Nanobody design against a CdiI immunity protein domain-containing protein

The target was a CdiI immunity protein domain-containing protein from Alphaproteobacteria.

Target sequence: MKLYRDEHNDPRAEAEGDLAILAAYLESDVQEDKEAAIELLQFLERKHGERIGNAYSITFDDKYVSIEPLHDAEGVQKIGRNIFFQAVEAWIVFISD

Starting nanobody, numbered sequentially along the chain: QVQLVESGGGLVQAGGSLRLSCAASGITFSSFQMGWYRQAPGKERELVAGIPPEVPIEYYADSVKGRFTISRDNAKNTVYLQMNSLKPEDTAVYYCAADRIRIVGLRYWGQGTQVTVSS

This is the structural model for those sequences.
Amino acid sequence: MKLYRDEHNDPRAEAEGDLAILAAYLESDVQEDKEAAIELLQFLERKHGERIGNAYSITFDDKYVSIEPLHDAEGVQKIGRNIFFQAVEAWIVFISD
Amino acid sequence: QVQLVESGGGLVQAGGSLRLSCAASGITFSSFQMGWYRQAPGKERELVAGIPPEVPIEYYADSVKGRFTISRDNAKNTVYLQMNSLKPEDTAVYYCAADRIRIVGLRYWGQGTQVTVSS
Repeated sequence: MKLYRDEHNDPRAEAEGDLAILAAYLESDVQEDKEAAIELLQFLERKHGERIGNAYSITFDDKYVSIEPLHDAEGVQKIGRNIFFQAVEAWIVFISD
Repeated sequence: QVQLVESGGGLVQAGGSLRLSCAASGITFSSFQMGWYRQAPGKERELVAGIPPEVPIEYYADSVKGRFTISRDNAKNTVYLQMNSLKPEDTAVYYCAADRIRIVGLRYWGQGTQVTVSS
């Protein structure tokens, strides 16, 4: 996954495979919202919570983070907790520059 | 007891290349997000690049994107910065940083290494 700013200075994420939905989530439903990103880490630690964003619903349990497209429930993907943690931490550092 | 030791700085002509290394000790390196920062005289310290411990994620300041590459070797407890197509504007002290927290800034800093790019 590569994090960058586009021509409009908006934060973006580029990824393939298993990280693609997480990249899409970060750029569509987190964006520059550092407090939302911190809240996601709090839900992750508690192993419980739900957030409905612009394009996705995200839920937290004791094993996974589930990211579901609002328009397509069959598109839900489960992300490992450690992968999600590291990606959101990287995003927070990146958008805070 | 935590130590981050940068090396590989120096004087280089514009268009040249340098590779910085940061050797870490006193931490569980594979649990830390590593980063490079720089500070030019009279300016604030700024992010250059970052890399999480295990996931394939990298990020860069816009000013260095496409020219600099961050990497890490967890077996050697070392993070690297490959700097290509160097410009006089890249002249700064480069600092290695190690981050280990999701909410509050626990961060360790290296002593820095000078990079000077001449015209």

All structures and effects on binding were predicted by computation, and none was measured by experiment.

1. Carrying V55Q and I57F in CDR2, the nanobody was probably a much weaker binder than the reference, the best design so far and here the starting one. Binder V55 had rested against target I83 and Q86, and binder I57 against target M1, L3 and A87. The variant could not be placed reliably. This largely nonpolar patch may have suited neither an amide nor a bulky ring, and both changes were dropped.

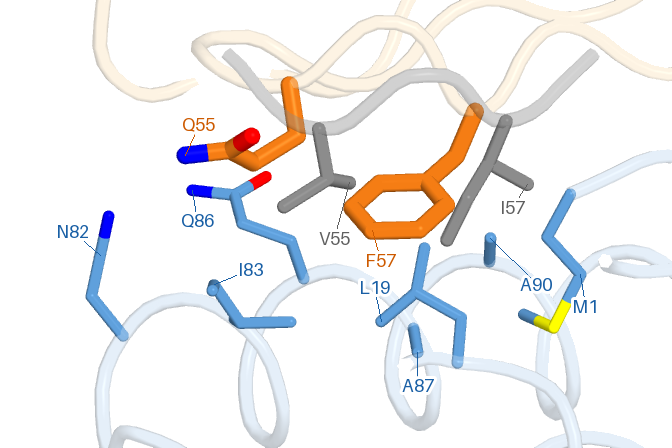
V55Q and I57F near target M1, I83, Q86 and A87, with old side chains gray, new ones orange and target residues blue. Dashes in these pictures mark polar contacts in a single prediction; the discussion ignores those that don't recur across predictions.

2. The predicted effect of E54N with P56I was unfavorable for binding. Binder E54 had hydrogen-bonded to target N82 and Q86, while binder P56 touched target L19 and bonded backbone to backbone with M1. No dependable complex emerged, so the reference stood. Losing proline may have loosened CDR2, though the change at 54 could also have contributed.

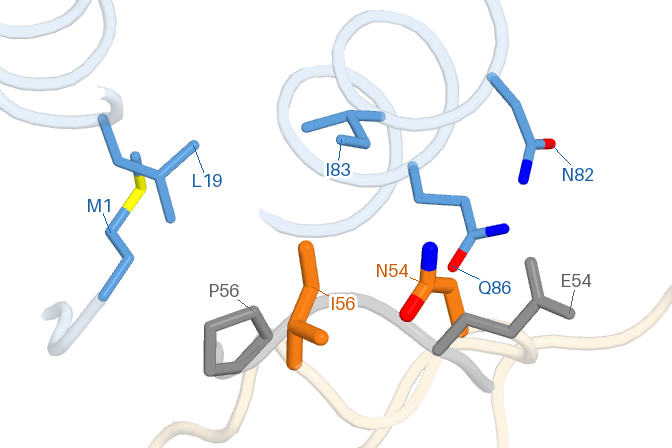
E54N and P56I beside target M1, L19, N82 and Q86.

3. What E54D with I101L did to predicted binding was improve it. In CDR3, I101 had only grazed target E89, whereas L101 lay against it and added a backbone hydrogen bond. The shorter binder D54 kept the backbone bond to target Q86 but lost the bond to N82, and binder I57 lost contact with target L3. A better fit at 101 plausibly outweighed these losses, although neither change was tested alone. This variant became the reference.

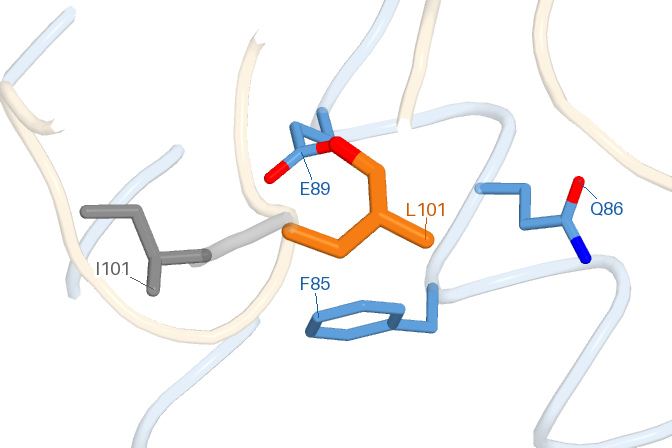
I101L with target F85, Q86 and E89.

4. When Y59H and R102Y were introduced, the modelled complex was weaker. Binder Y59 in CDR2 had spanned target L3, A90, V93 and F94, but histidine reached only L3 and F94. In CDR3, Y102 extended arginine's contact with target F85 to L41, E45 and E89, while binder L101 shifted from E89 toward V93. Poorer coverage of the hydrophobic patch at 59 may have cost more than the new contacts supplied. Neither change was kept.

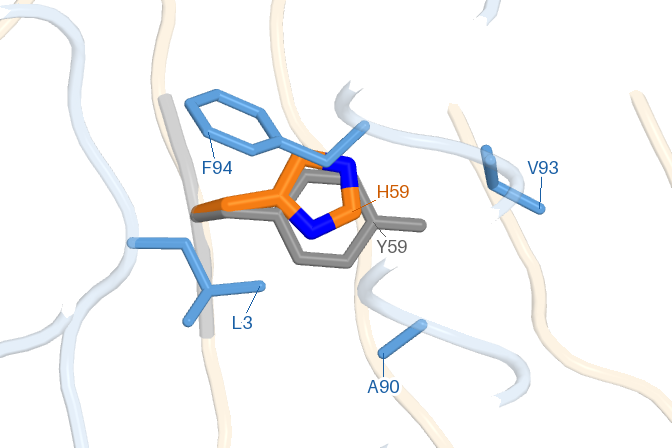
Y59H with target L3, A90, V93 and F94.

5. As far as predicted binding went, P52V with R107H was neutral. Valine at binder position 52 in CDR2 touched target Q86, as proline had. In CDR3, R107 had only brushed target V93, and histidine made no lasting contact. One nonpolar residue had apparently stood in for another while little was lost at the periphery, and the reference remained.

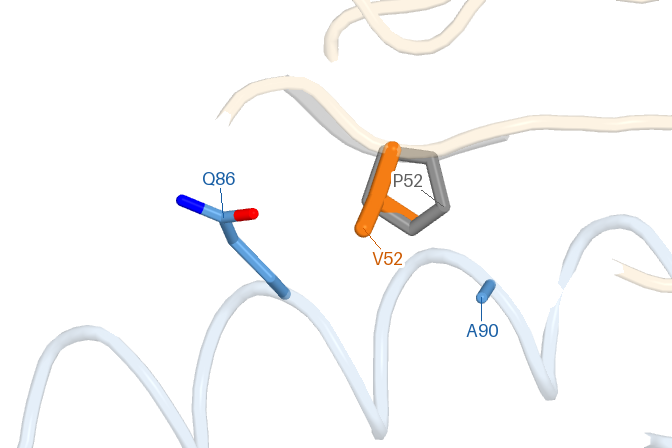
P52V beside target Q86 and A90.

6. The I57Q and R100H changes were predicted to hurt binding severely and were discarded. Binder I57 had nestled against target M1 and A87, while R100 in CDR3 had only a marginal contact with target E89. The variant's position on the target was uncertain. A polar amide in a nonpolar site seemed the likelier cause, but removing a positive charge near E89 could also have mattered.

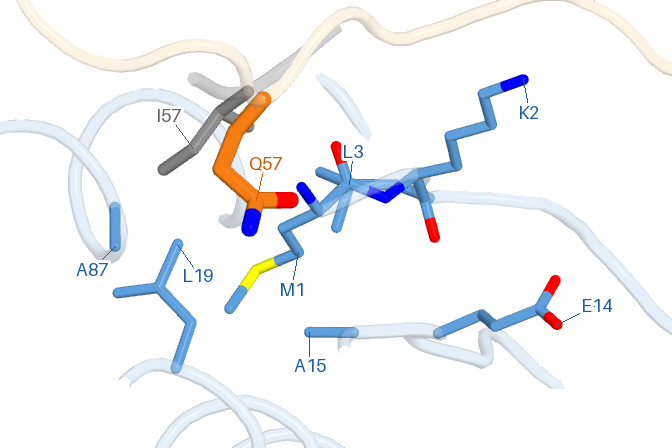
I57Q laid onto the earlier design's pose, near target M1, L3, L19 and A87.

7. Carrying E58T and L101V, the nanobody probably bound no differently from the reference, which was retained. Binder residue 58 in CDR2 paired with the target strand at M1 and L3 through backbone hydrogen bonds, which threonine made just as glutamate had. Binder V101 preserved the contacts with target E89 and also reached I92 and V93. The extra contacts brought no net predicted gain.

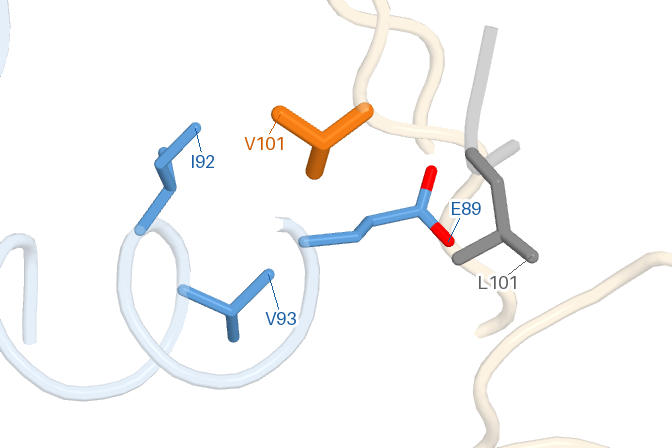
L101V with target E89, I92 and V93, the old binder laid onto the new pose.

8. The predicted effect of P56L with I57F was strongly unfavorable for binding, and neither was kept. Binder P56 and I57 had held CDR2 against target M1, L19 and A87, and without them no reliable arrangement was found. Both replacements were hydrophobic, so shape or backbone geometry probably mattered here. Phenylalanine at 57 had now appeared in two large setbacks, each time with another change.

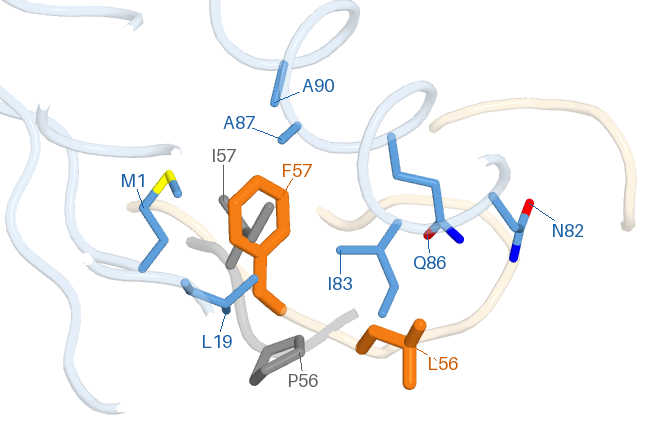
P56L and I57F near target M1, L19 and A87.

9. What P53G with Y59W did to predicted binding was reduce it. Binder P53 had leaned on target Q86, and binder Y59 had covered target L3, A90, V93 and F94. The new complex was too uncertain to read contacts from. Glycine may have made CDR2 too flexible, or tryptophan may have fitted the tyrosine's site poorly. The reference stood.

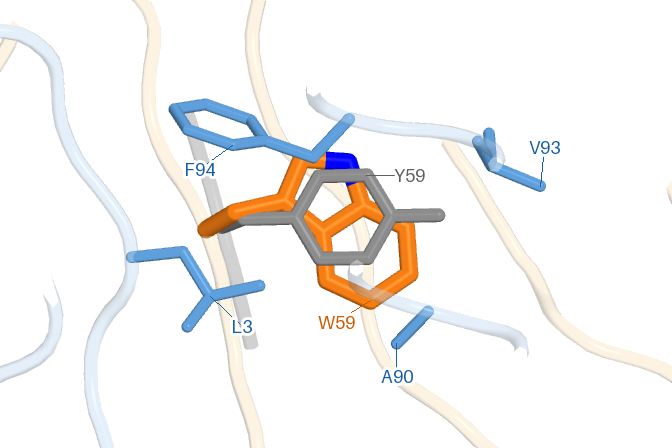
Y59W with target L3, A90, V93 and F94.

10. When Q33E and D54S were introduced, the modelled complex was far weaker, and both were dropped. Binder Q33 in CDR1 had lain against target A90 and V93, and binder D54 had made a backbone hydrogen bond to target Q86. No trustworthy placement resulted. A negative charge at 33, against nonpolar residues and near target E89, was a plausible liability, though serine's share was unknown.

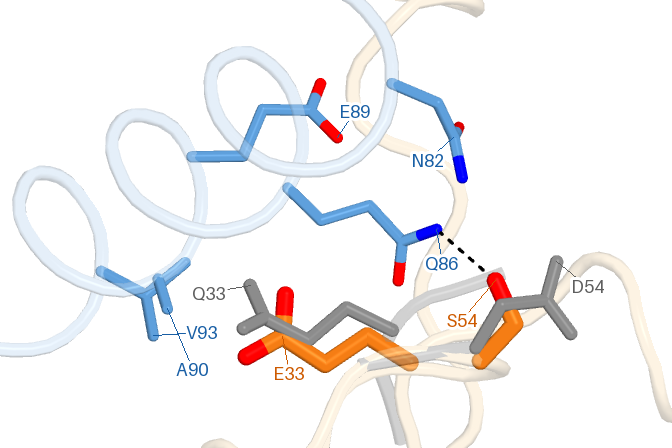
Q33E and D54S with target Q86, E89, A90 and V93.

11. As far as predicted binding went, D54E with L101V was neutral, and the reference was unchanged. Binder E54 regained its hydrogen bond to target N82, and V101 kept the contacts with target E89 while adding I92. Together with variant 7, this suggested that either acid served at 54, and that valine could stand in for leucine at 101.

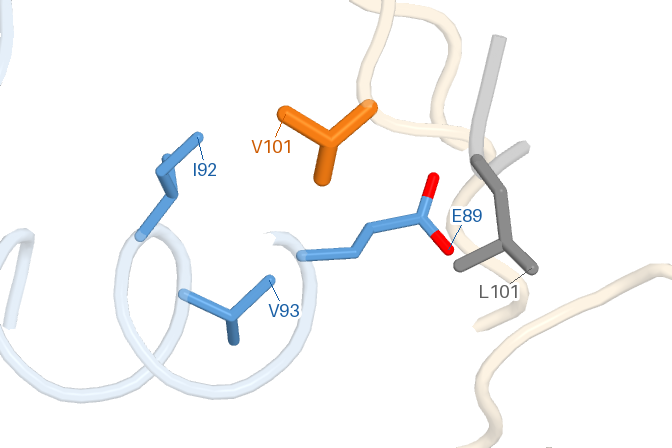
L101V beside target E89, I92 and V93, with the old binder laid onto the new pose.

12. The P52K and D99T changes were predicted to hurt binding greatly and were not carried forward. Binder P52 had sat against target Q86, and D99 in CDR3 had made only glancing contact with target V93. The variant found no convincing position. Since valine had been tolerated at 52, a long, charged lysine may have been hard to fit against the target helix, but its effect was not separated from that of threonine.

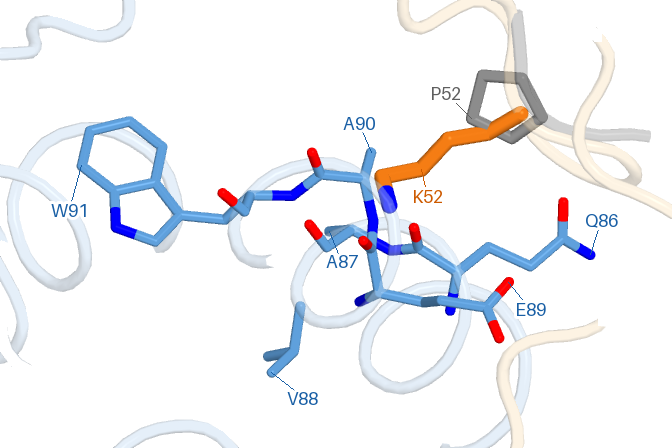
P52K laid onto the earlier design's pose, near target Q86, A87, E89 and A90.

13. Carrying I57K and E58K, the nanobody was probably a far weaker binder than the reference, which stayed in place. Binder I57 had supplied nonpolar contact with target M1 and A87, and binder E58 had paired with the target backbone at M1 and L3. The variant could not be positioned with confidence. Burying a charge at 57, or placing lysines near target K2, may have disrupted this pairing.

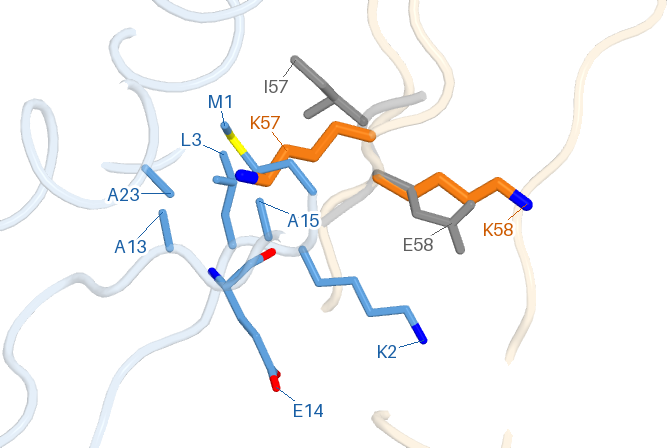
I57K and E58K laid onto the earlier design's pose, beside target M1, K2 and L3.

14. The predicted effect of R102I with I103R was favorable for binding. Binder R102 had contacted target F85, while I103 had no persistent partner. After the exchange, I102 lay against target F85 and E45, R103 reached E45, and binder Q33 gained contact with target E89. The pair plausibly sorted the chemistry better, with an aliphatic group on the aromatic ring and a positive charge by the acid. This variant became the reference.

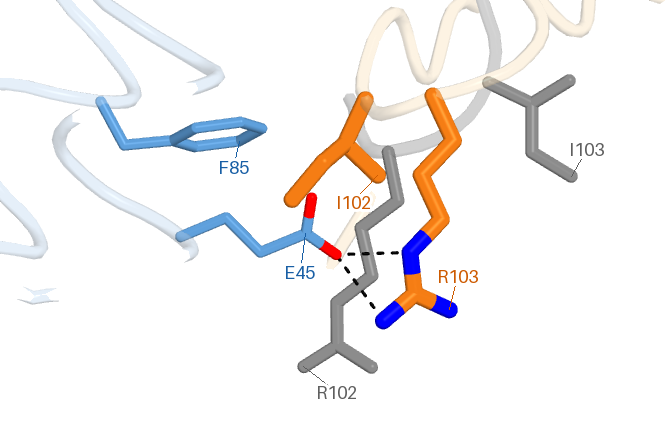
R102I and I103R with target E45 and F85.

15. What P52A with D99L did to predicted binding was improve it greatly. Binder D99 had by now come to rest on target V93, and L99 contacted both V93 and E89. Alanine at 52 drew back from target Q86, while binder V55 gained contact with target L19 and binder I57 with Q86. Leucine probably covered the helix better and removed repulsion from E89, and alanine may have let CDR2 settle closer. Their shares were not separated, and both entered the new reference.

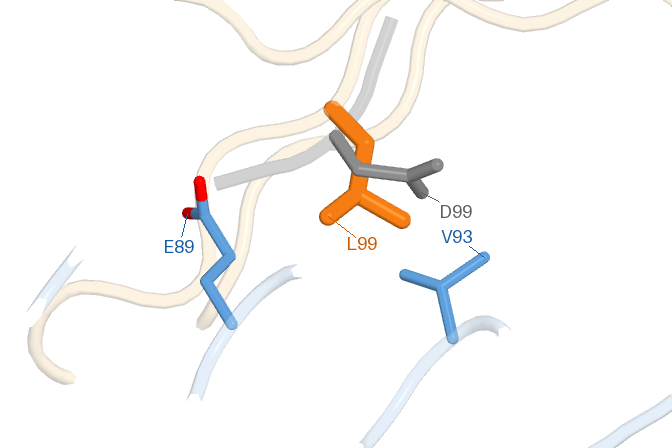
D99L with target E89 and V93.

16. When A52S and D54T were introduced, the modelled complex was about as tight as before, so the reference was retained. Binder S52 only skimmed target Q86, as alanine had, and binder T54 reproduced aspartate's hydrogen bonds to Q86. Framework residue L47 lost a backbone bond to target D97 without evident cost. Position 54 therefore did not appear to require a charge.

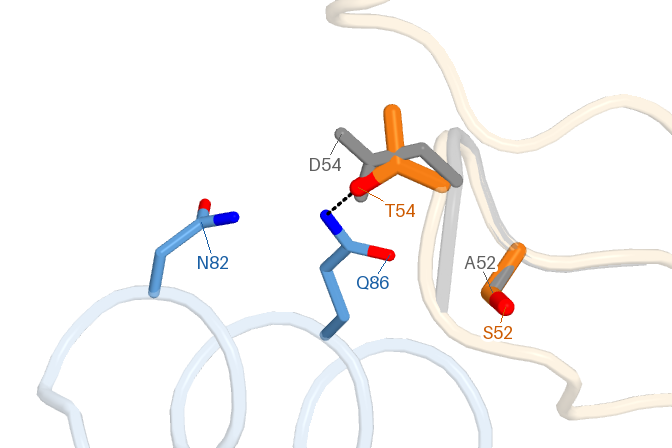
A52S and D54T beside target N82 and Q86.

17. As far as predicted binding went, Q33N with Y59D was highly detrimental, and neither was kept. Binder Q33 had hydrogen-bonded to the backbone of target E89 and touched A90 and V93, beside the hydrophobic patch covered by binder Y59. No credible complex was obtained. Asparagine may have been too short for that bond, and aspartate would have put a charge on the patch in place of a ring.

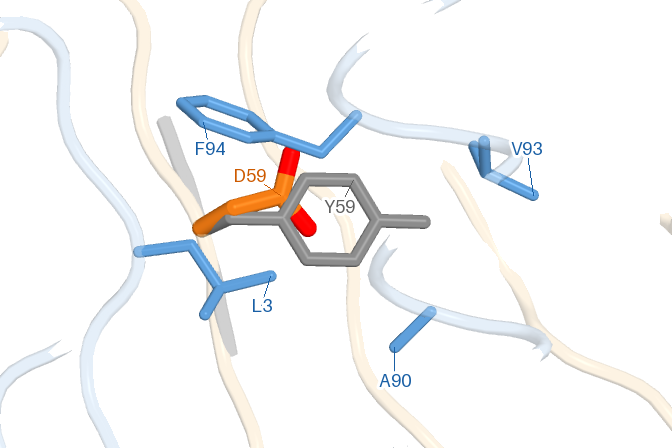
Y59D near target L3, A90, V93 and F94.

18. The P56A and L101R changes were predicted to hurt binding and were dropped. Binder A56 kept the backbone pairing with target M1 but lost L19, as did neighboring V55. Binder L101 had engaged target E89 and I92, whereas arginine made no steady contact despite the nearby acid. Binder I102 picked up target E89, I92 and V93, but binder Q33 lost contact with E89 and V93. Lost nonpolar contact at either changed position could have explained the decline.

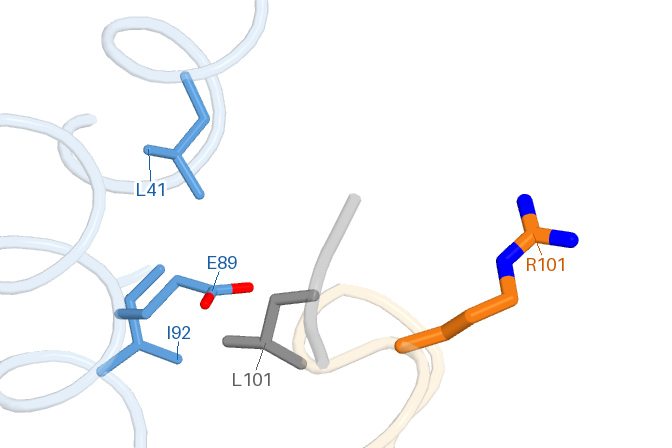
L101R with target L41, E89 and I92.

The best design overall was variant 15, which carried P52A, E54D, D99L, I101L, R102I and I103R. It was predicted to bind far better than the starting nanobody, with a confidently modelled interface.

Final sequence: QVQLVESGGGLVQAGGSLRLSCAASGITFSSFQMGWYRQAPGKERELVAGIAPDVPIEYYADSVKGRFTISRDNAKNTVYLQMNSLKPEDTAVYYCAALRLIRVGLRYWGQGTQVTVSS

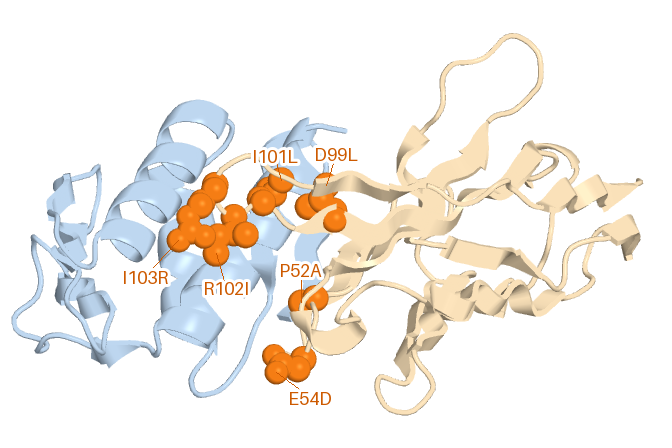
The whole final complex, with the target pale blue, the binder pale orange and side chains that differ from the start as orange spheres.

The predictions favored a binder that gripped both the target's first strand and its helix from N82 to F94. In CDR2, binder P56 and E58 paired backbone to backbone with the strand at M1 and L3, V55 and I57 gave compact nonpolar contact around target M1, L19, I83 and A87, and Y59 covered target L3, A90, V93 and F94. Binder position 52 accepted small uncharged residues, while 54, bonding to target Q86, accepted aspartate, glutamate or threonine. Threonine also served at 58.

In CDR1, the predictions favored keeping Q33, which bonded to the backbone of target E89. In CDR3, they favored leucine at 99 and leucine or valine at 101 against target E89, I92 and V93, isoleucine at 102 against target F85, and arginine at 103, which formed a salt bridge with target E45 in the final model.

The predictions disfavored variants that replaced binder Q33, P53, V55, P56 or Y59, put an aromatic, polar or charged residue at 57, or placed lysine at 52 or arginine at 101. Because every change came in a pair, these cautions were inferences from combinations.